Nanobody replacements against a DUF3168 domain-containing protein

The target is a DUF3168 domain-containing protein, possibly just one domain of it. Its site spreads across strands bearing aromatic Y42, H66, W68 and H121, aliphatic V64, L110, L119 and V123, and charged D45, R108, D112 and E125. Adjoining loops supply L31, Y38 and E117.

Target sequence: MDPQQELFTELLLELKEKYQDTGIGVYDTFLPPDKTPYPFVYLADSTQDDQANKTTVFGAVSQVIHVWHNNPRQRGTLSKILLEIKDMCYKIGETKNFGWSLVRVNQRILSDTTTKEPLMHGVLELEFTFN

Starting nanobody: QVQLQESGGGLVQAGGSLKLSCTASGLIFSRYAMGWFRQIARKKREFVASISRNGDSTNYLDSVKGRFIISRDDAKNTLYLQMNSLKPEDTAVYYCAAQWDGPYRMSAGLVAYWGQGTQVTVSS

This is the structural model for those sequences.
């Protein structure tokens, strides 16, 4: 039983279902190809931190979700996507072998105006606990 | 709480060498592209060098190519900048930078975490 992989698979499936037919691509593991349409969602690597109690499996999984956009006139769109993903993550309660609680969220929007093409980067840093 | 701590700065004569280090804590080092920026007082931070999260791609400011070598040691959570053939125009505060891996090269606006900086002074 692999809590980290179970949560990752659930997140990926829910993200892909949510953004199906919206023009918003959802990617994992590898960054998408050059010229991939914006905005897009990237489900980054996760990490697992187990508890010291070896008779019961408890722990935390840290996951980062990225949203990239290149249209500064659509800052509201980026913010809306981040809110939608955050709400989805709060609703995850169980996967096949584990129960889940989202216990920490750090949300950031970064922007780069130092290049010829503006770029916006939304980041959700998520911590889930499992048992 | 993420911390990036630079060391190795100092005073050196033109033509000399320095090796900067940046030790990271509170983050998963292998998730980040890492880089160096530098700043002369009252000017914008200037990109110097970057290295991809897996170490297989590097980029350099044109004026430092062939003189500076960026490297990373993920086992030690440490980023390095070997600076050779130093010139007075290399005098600046050097900052360590961490940026999540993404579709674009490192830029100041997309840097997630900054170090506090280390002074490099090159005398003529």
């Amino acid at each position: 039983m692999d809590p980290q992989q179970e949560l990752f698979t659930e997140l990926l499936l829910e993200l892909k279902e949510k953004y199906q037919d919206t023009g918003i691509g959802v990617y994992d593991t590898f960054l998408p190809p050059d010229k991939t349409p914006y905005p897009f969602v990237y489900l980054a690597d996760s990490t697992q931190d187990d508890q010291a109690n070896k008779t019961t499996v408890f722990g935390a999984v840290s996951q980062v979700i990225h949203v990239w956009h290149n249209n500064p006139r659509q800052r509201g769109t980026l913010s809306k996507i981040l809110l939608e993903i955050k709400d989805m993550c709060y609703k995850i309660g169980e996967t096949k072998n584990f129960g889940w609680s989202l216990v920490r969220v750090n949300q950031r929007i970064l922007s780069d105006t130092t290049t010829k093409e503006p770029l916006m980067h939304g980041v959700l840093e998520l911590e889930f606990t499992f048992n | 709480q993420v911390q990036l701590q630079e060391s190795g700065g100092g005073l050196v004569q033109a033509g000399g060498s320095l090796k900067l280090s940046c030790t990271a804590s509170g983050l998963i080092f292998s998730r980040y592209a890492m880089g160096w920026f530098r700043q002369i007082a009252r000017k914008k931070r200037e990109f110097v060098a970057s290295i991809s999260r897996n170490g297989d791609s590097t980029n350099y400011l044109d004026s430092v190519k062939g003189r500076f070598i960026i490297s990373r040691d993920d086992a030690k959570n440490t980023l390095y900048l070997q600076m050779n053939s130093l010139k007075p125009e290399d005098t600046a505060v050097y900052y360590c930078a961490a940026q999540w891996d993404g579709p674009y090269r490192m830029s100041a606006g997309l840097v997630a975490y900054w170090g506090q900086g280390t002074q490099v002074t090159v005398s003529s």

All structures and binding outcomes here are computed predictions, and none comes from an experiment. Numbering is sequential along each chain, without an antibody numbering scheme. Each mutant carries replacements in the nanobody and is compared with the reference, the best design so far, initially the starting sequence.

What does R31K + S107Y do?

Result: Predicted binding is much weaker, and the mutant has no reliable placement. In the reference, CDR1's R31 hydrogen-bonds to the target's backbone at D45 and to S62, while CDR3's S107 bonds to target D112. Lysine offers fewer bonding directions and tyrosine is far bulkier than serine, so either could disrupt these bonds.

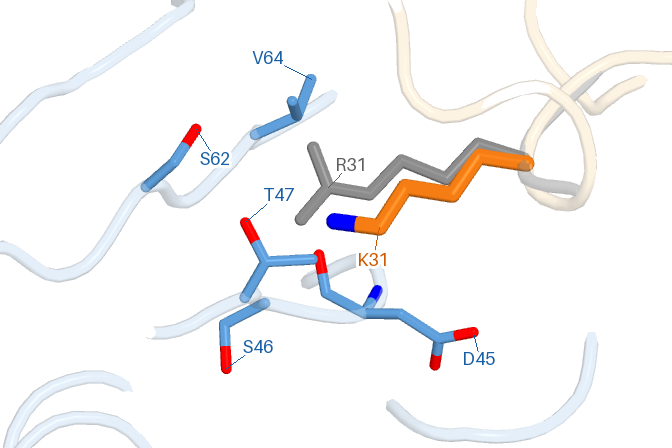
R31K overlaid on the earlier pose near target D45 and S62, with the old side chain gray, the new orange and target residues blue. Each close-up shows one of several predicted models, with close polar atoms joined by dashes; a bond that most other predictions lack is treated as absent in the text.

How does G109I + Y113F fare?

Result: It has much weaker predicted binding and no dependable pose. In CDR3, G109 only grazes target L110, S111 and D112, and Y113 brushes target R108 and E125. Isoleucine may crowd the strand, while phenylalanine lacks a hydroxyl for those charged neighbours.

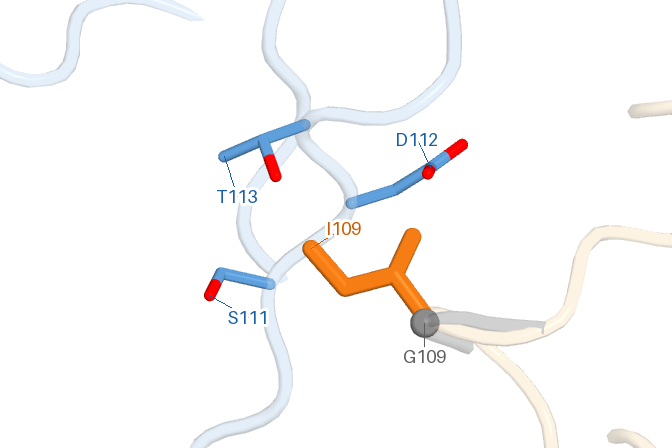
G109I overlaid on the earlier pose beside target S111 and D112.

What about G109P + V111I + Y113T?

Result: Predicted binding is again much weaker, with the complex uncertain. All three original CDR3 residues touch the target lightly, V111 at target L110. Proline could distort the loop, but the contacts identify no cause.

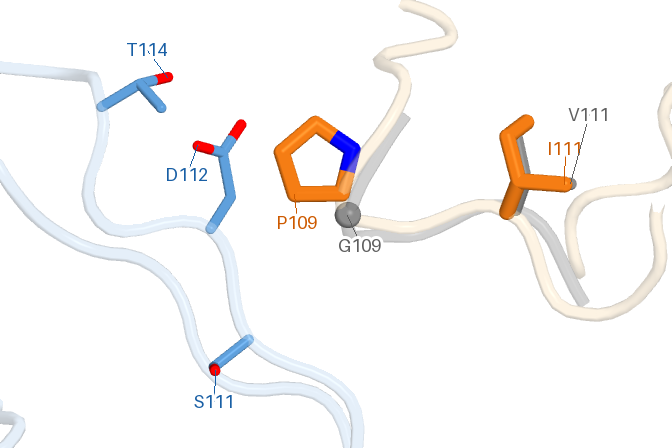
G109P and V111I with target S111, D112 and T114.

What follows from R31Y + G109A?

Result: The mutant is weaker in predicted binding. Y31 rests against target D45 without arginine's hydrogen bonds, and A109 packs against target D112. The added packing may not repay the lost polar contacts.

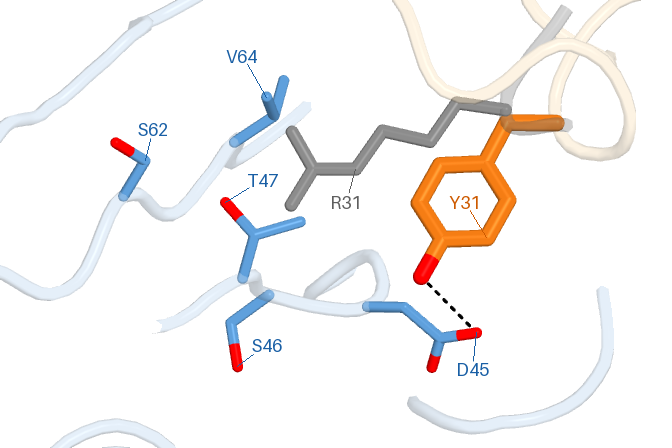
R31Y near target D45, S46 and S62.

How does G102R + L110V compare?

Result: Much weaker binding is predicted, without a settled pose. In the reference's CDR3, G102 skims target L31, and L110 nestles against target W68, L110, S111 and D112. Arginine may need too much room, or valine may be too short to fill that surface.

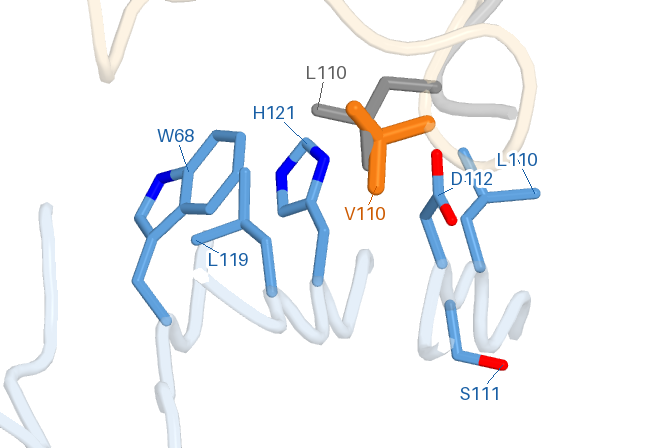
Nanobody L110V against target W68, L110 and D112.

What happens with R31I + L110W?

Result: Predicted binding is much weaker, and no trustworthy complex emerges. Isoleucine cannot make R31's side-chain hydrogen bonds, and tryptophan may overfill the space beside target W68. The starting design remains the reference.

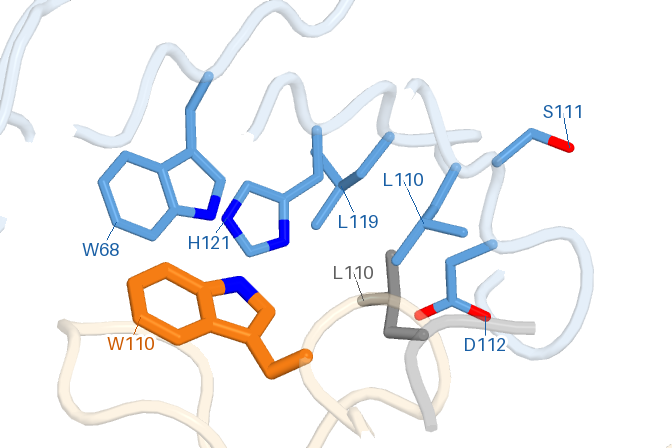
Nanobody L110W against target W68, L119 and H121.

Where does P103Y + G109K lead?

Result: It leads to much weaker predicted binding and an unresolved pose. CDR3's P103 normally lies against target W68, a compact ring on an aromatic surface. Tyrosine gives up proline's backbone restraint, while lysine adds bulk where glycine skims the strand.

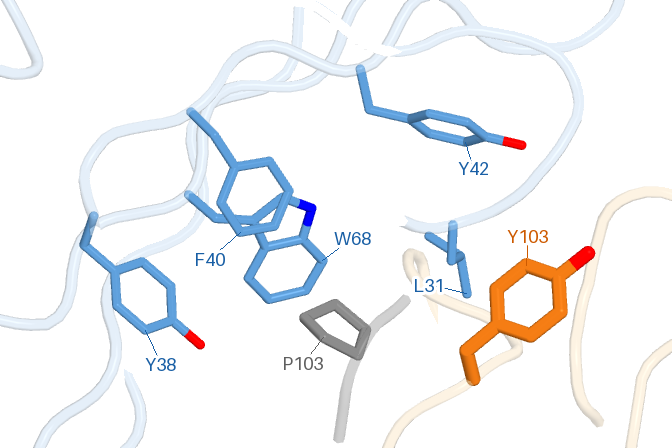
P103Y overlaid on the earlier pose near target Y42 and W68.

What is the effect of W100K + S107G + V111P?

Result: Binding is predicted to be much weaker, with no convincing placement. CDR3's W100 covers target H66, L110, H121, V123 and E125, a broad patch that slender lysine probably cannot fill. Glycine also removes the hydroxyl that bonds to target D112, and proline constrains the backbone.

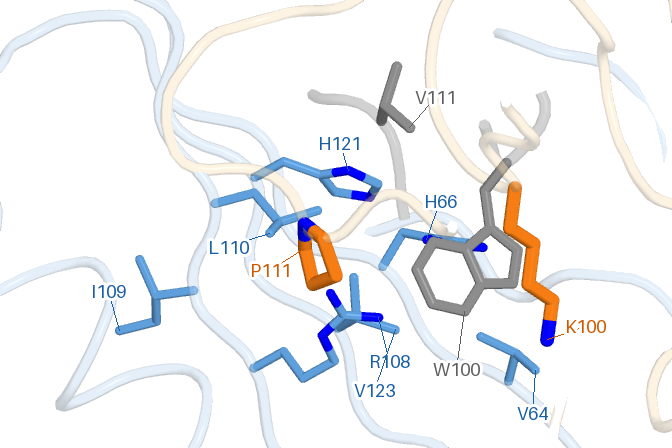
W100K and V111P overlaid on the earlier pose near target H66, L110 and H121.

How does D101F + P103I perform?

Result: Its predicted binding is much weaker and its pose unreliable. CDR3's D101 has no lasting target contact, whereas P103 sits on target W68. Two larger hydrophobic residues may reshape this turn.

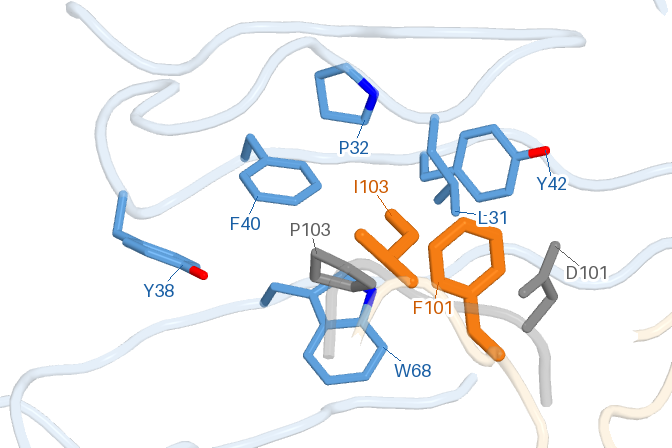
D101F and P103I overlaid on the earlier pose near target L31 and W68.

What comes of Y104F + G109S?

Result: The prediction is much weaker binding, with no clear pose. CDR3's Y104 packs against target Y38 and L119 and hydrogen-bonds to Y38. Phenylalanine removes the bonding group, although serine at 109 could equally be responsible.

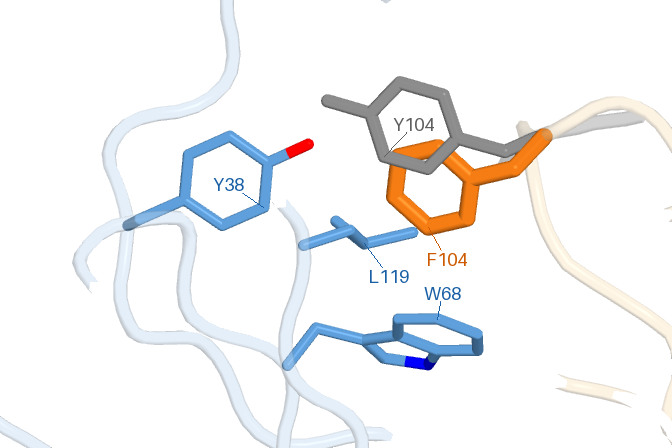
Y104F with target Y38, W68 and L119.

What does D101E + Y104R do?

Result: Predicted binding is much stronger, and this mutant becomes the reference. R104 gives up tyrosine's contacts with target Y38, hydrogen-bonds to the backbone of target E117, and packs against E117 and L119. Its long stem and positive tip plausibly suit a hydrophobic patch bordered by acids. The longer E101 just reaches target L31 and W68, so both replacements may contribute.

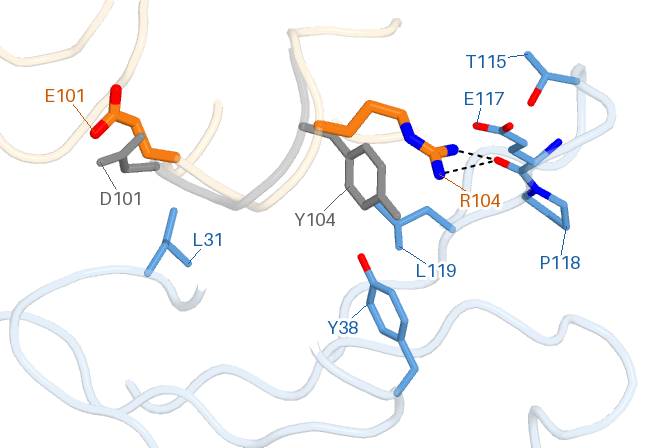
Y104R and D101E near target L31, E117 and L119.

How does E101M + P103L compare?

Result: Predicted binding is weaker. M101 packs against target Y42, A44 and H66, while L103 keeps target W68 and trades L119 for L31 and Y42. Nanobody R104 leaves target E117, bonding to Y38 and lying against F40 and W68. The new hydrophobic contacts seem to come at the cost of a less favorable loop arrangement.

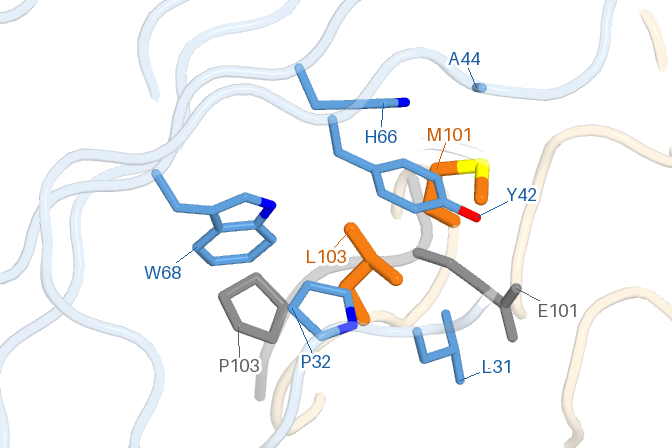
P103L and E101M near target Y42, H66 and W68, with the old binder overlaid on the new pose.

What about R31H + P103Y + A112D?

Result: This mutant has much weaker predicted binding and cannot be placed reliably. In the reference, R31 rests on target S46, P103 on target W68 and L119, and CDR3's A112 bonds through its backbone to target R108. Aspartate could in principle pair with that arginine, but any benefit is hidden in a mutant that also shortens residue 31 and loses the proline.

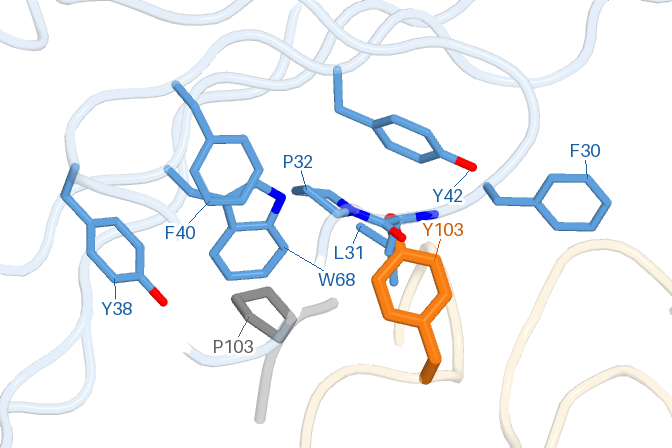
P103Y overlaid on the earlier pose near target F40 and W68.

What follows from P103D + Y113F?

Result: Much weaker binding is predicted, and the pose is uncertain. Aspartate brings charge to the position facing hydrophobic target W68 and L119, probably a poor match. Phenylalanine also removes the hydroxyl near target R108 and E125.

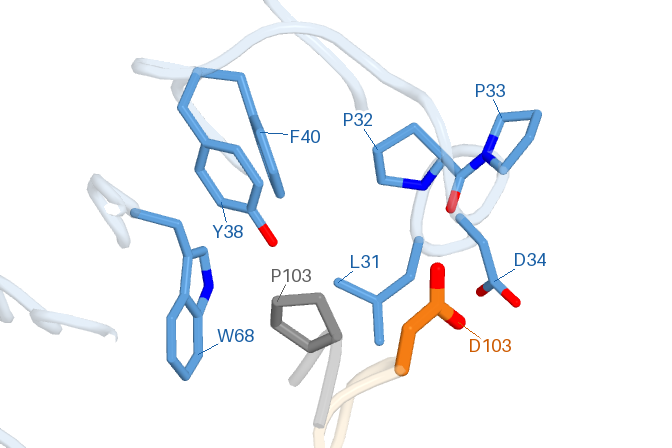
P103D overlaid on the earlier pose near target Y38 and W68.

How does Y32F + A33E + M106I fare?

Result: Predicted binding is stronger, making this the new reference. Neither CDR1 positions 32 and 33 nor CDR3 position 106 holds a steady target contact, before or after. Elsewhere, nanobody E101 gains packing and a hydrogen bond with target Y42, while CDR2's R53 loses its salt bridge to target D45. An indirect effect on loop shape is possible, but the contacts leave the gain unexplained.

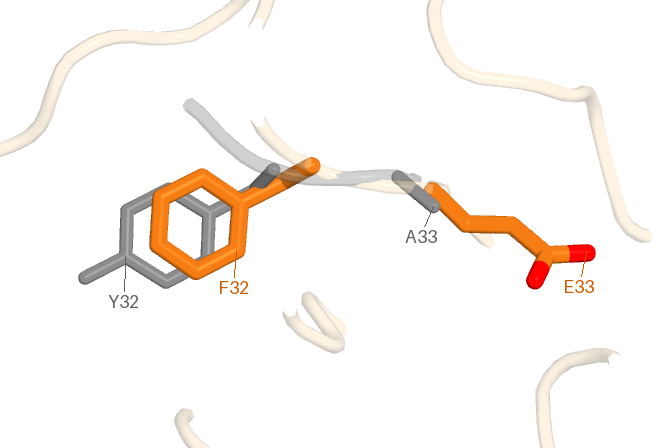
Y32F and A33E, with no target residue close enough to draw.

What happens with W100Y + S107K?

Result: The mutant has stronger predicted binding and becomes the reference. Y100 keeps tryptophan's packing on target V64, H66 and H121, adds V123, and hydrogen-bonds to E125, so its ring and hydroxyl appear to suit this patch and its acidic edge. K107 replaces serine's hydrogen bond to target D112 with packing, and its charge may complement that acid. Nanobody R104 stops packing against target E117. Neither replacement can be credited alone.

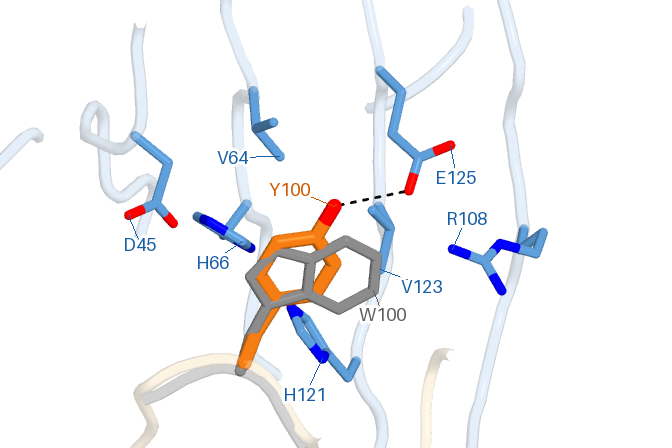
W100Y with target H66, H121, V123 and E125.

The best design overall carries Y32F + A33E + W100Y + D101E + Y104R + M106I + S107K. Its predicted binding is much stronger than the start's, with a confidently modelled interface.

Final nanobody: QVQLQESGGGLVQAGGSLKLSCTASGLIFSRFEMGWFRQIARKKREFVASISRNGDSTNYLDSVKGRFIISRDDAKNTLYLQMNSLKPEDTAVYYCAAQYEGPRRIKAGLVAYWGQGTQVTVSS

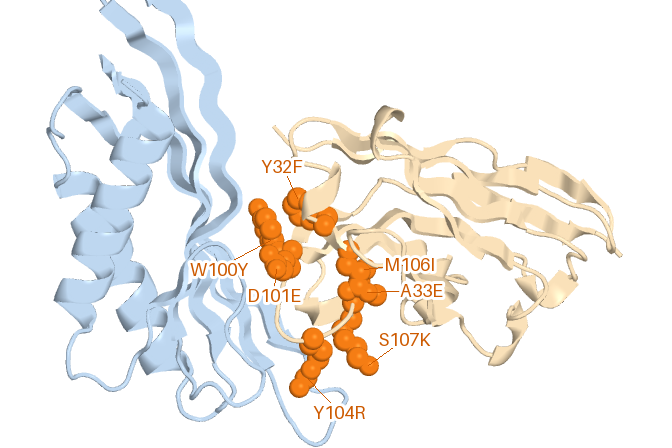
The whole final complex, with the target pale blue, the binder pale orange and side chains that differ from the start as orange spheres.

The predictions favor an interface carried mainly by CDR3. Nanobody position 100 suits an aromatic ring over target V64, H66, H121 and V123, with a hydroxyl for E125, which nanobody Y113 also bonds. Glutamate at 101 reaches target Y42, and proline at 103 fits W68 and L119. Long positive side chains at 104 and 107 flank target D112, with R104 forming a salt bridge to it and bonding to E117's backbone.

Along the target's strand, the modelled fit uses nanobody G109's backbone bond to S111, leucine packing at 110, and A112's backbone bond to R108. In CDR1, I28 rests on target T47 and R31 forms a salt bridge with D45. The predictions argue against replacing nanobody R31, P103, G109, L110 or Y113, although each was only ever changed alongside other residues.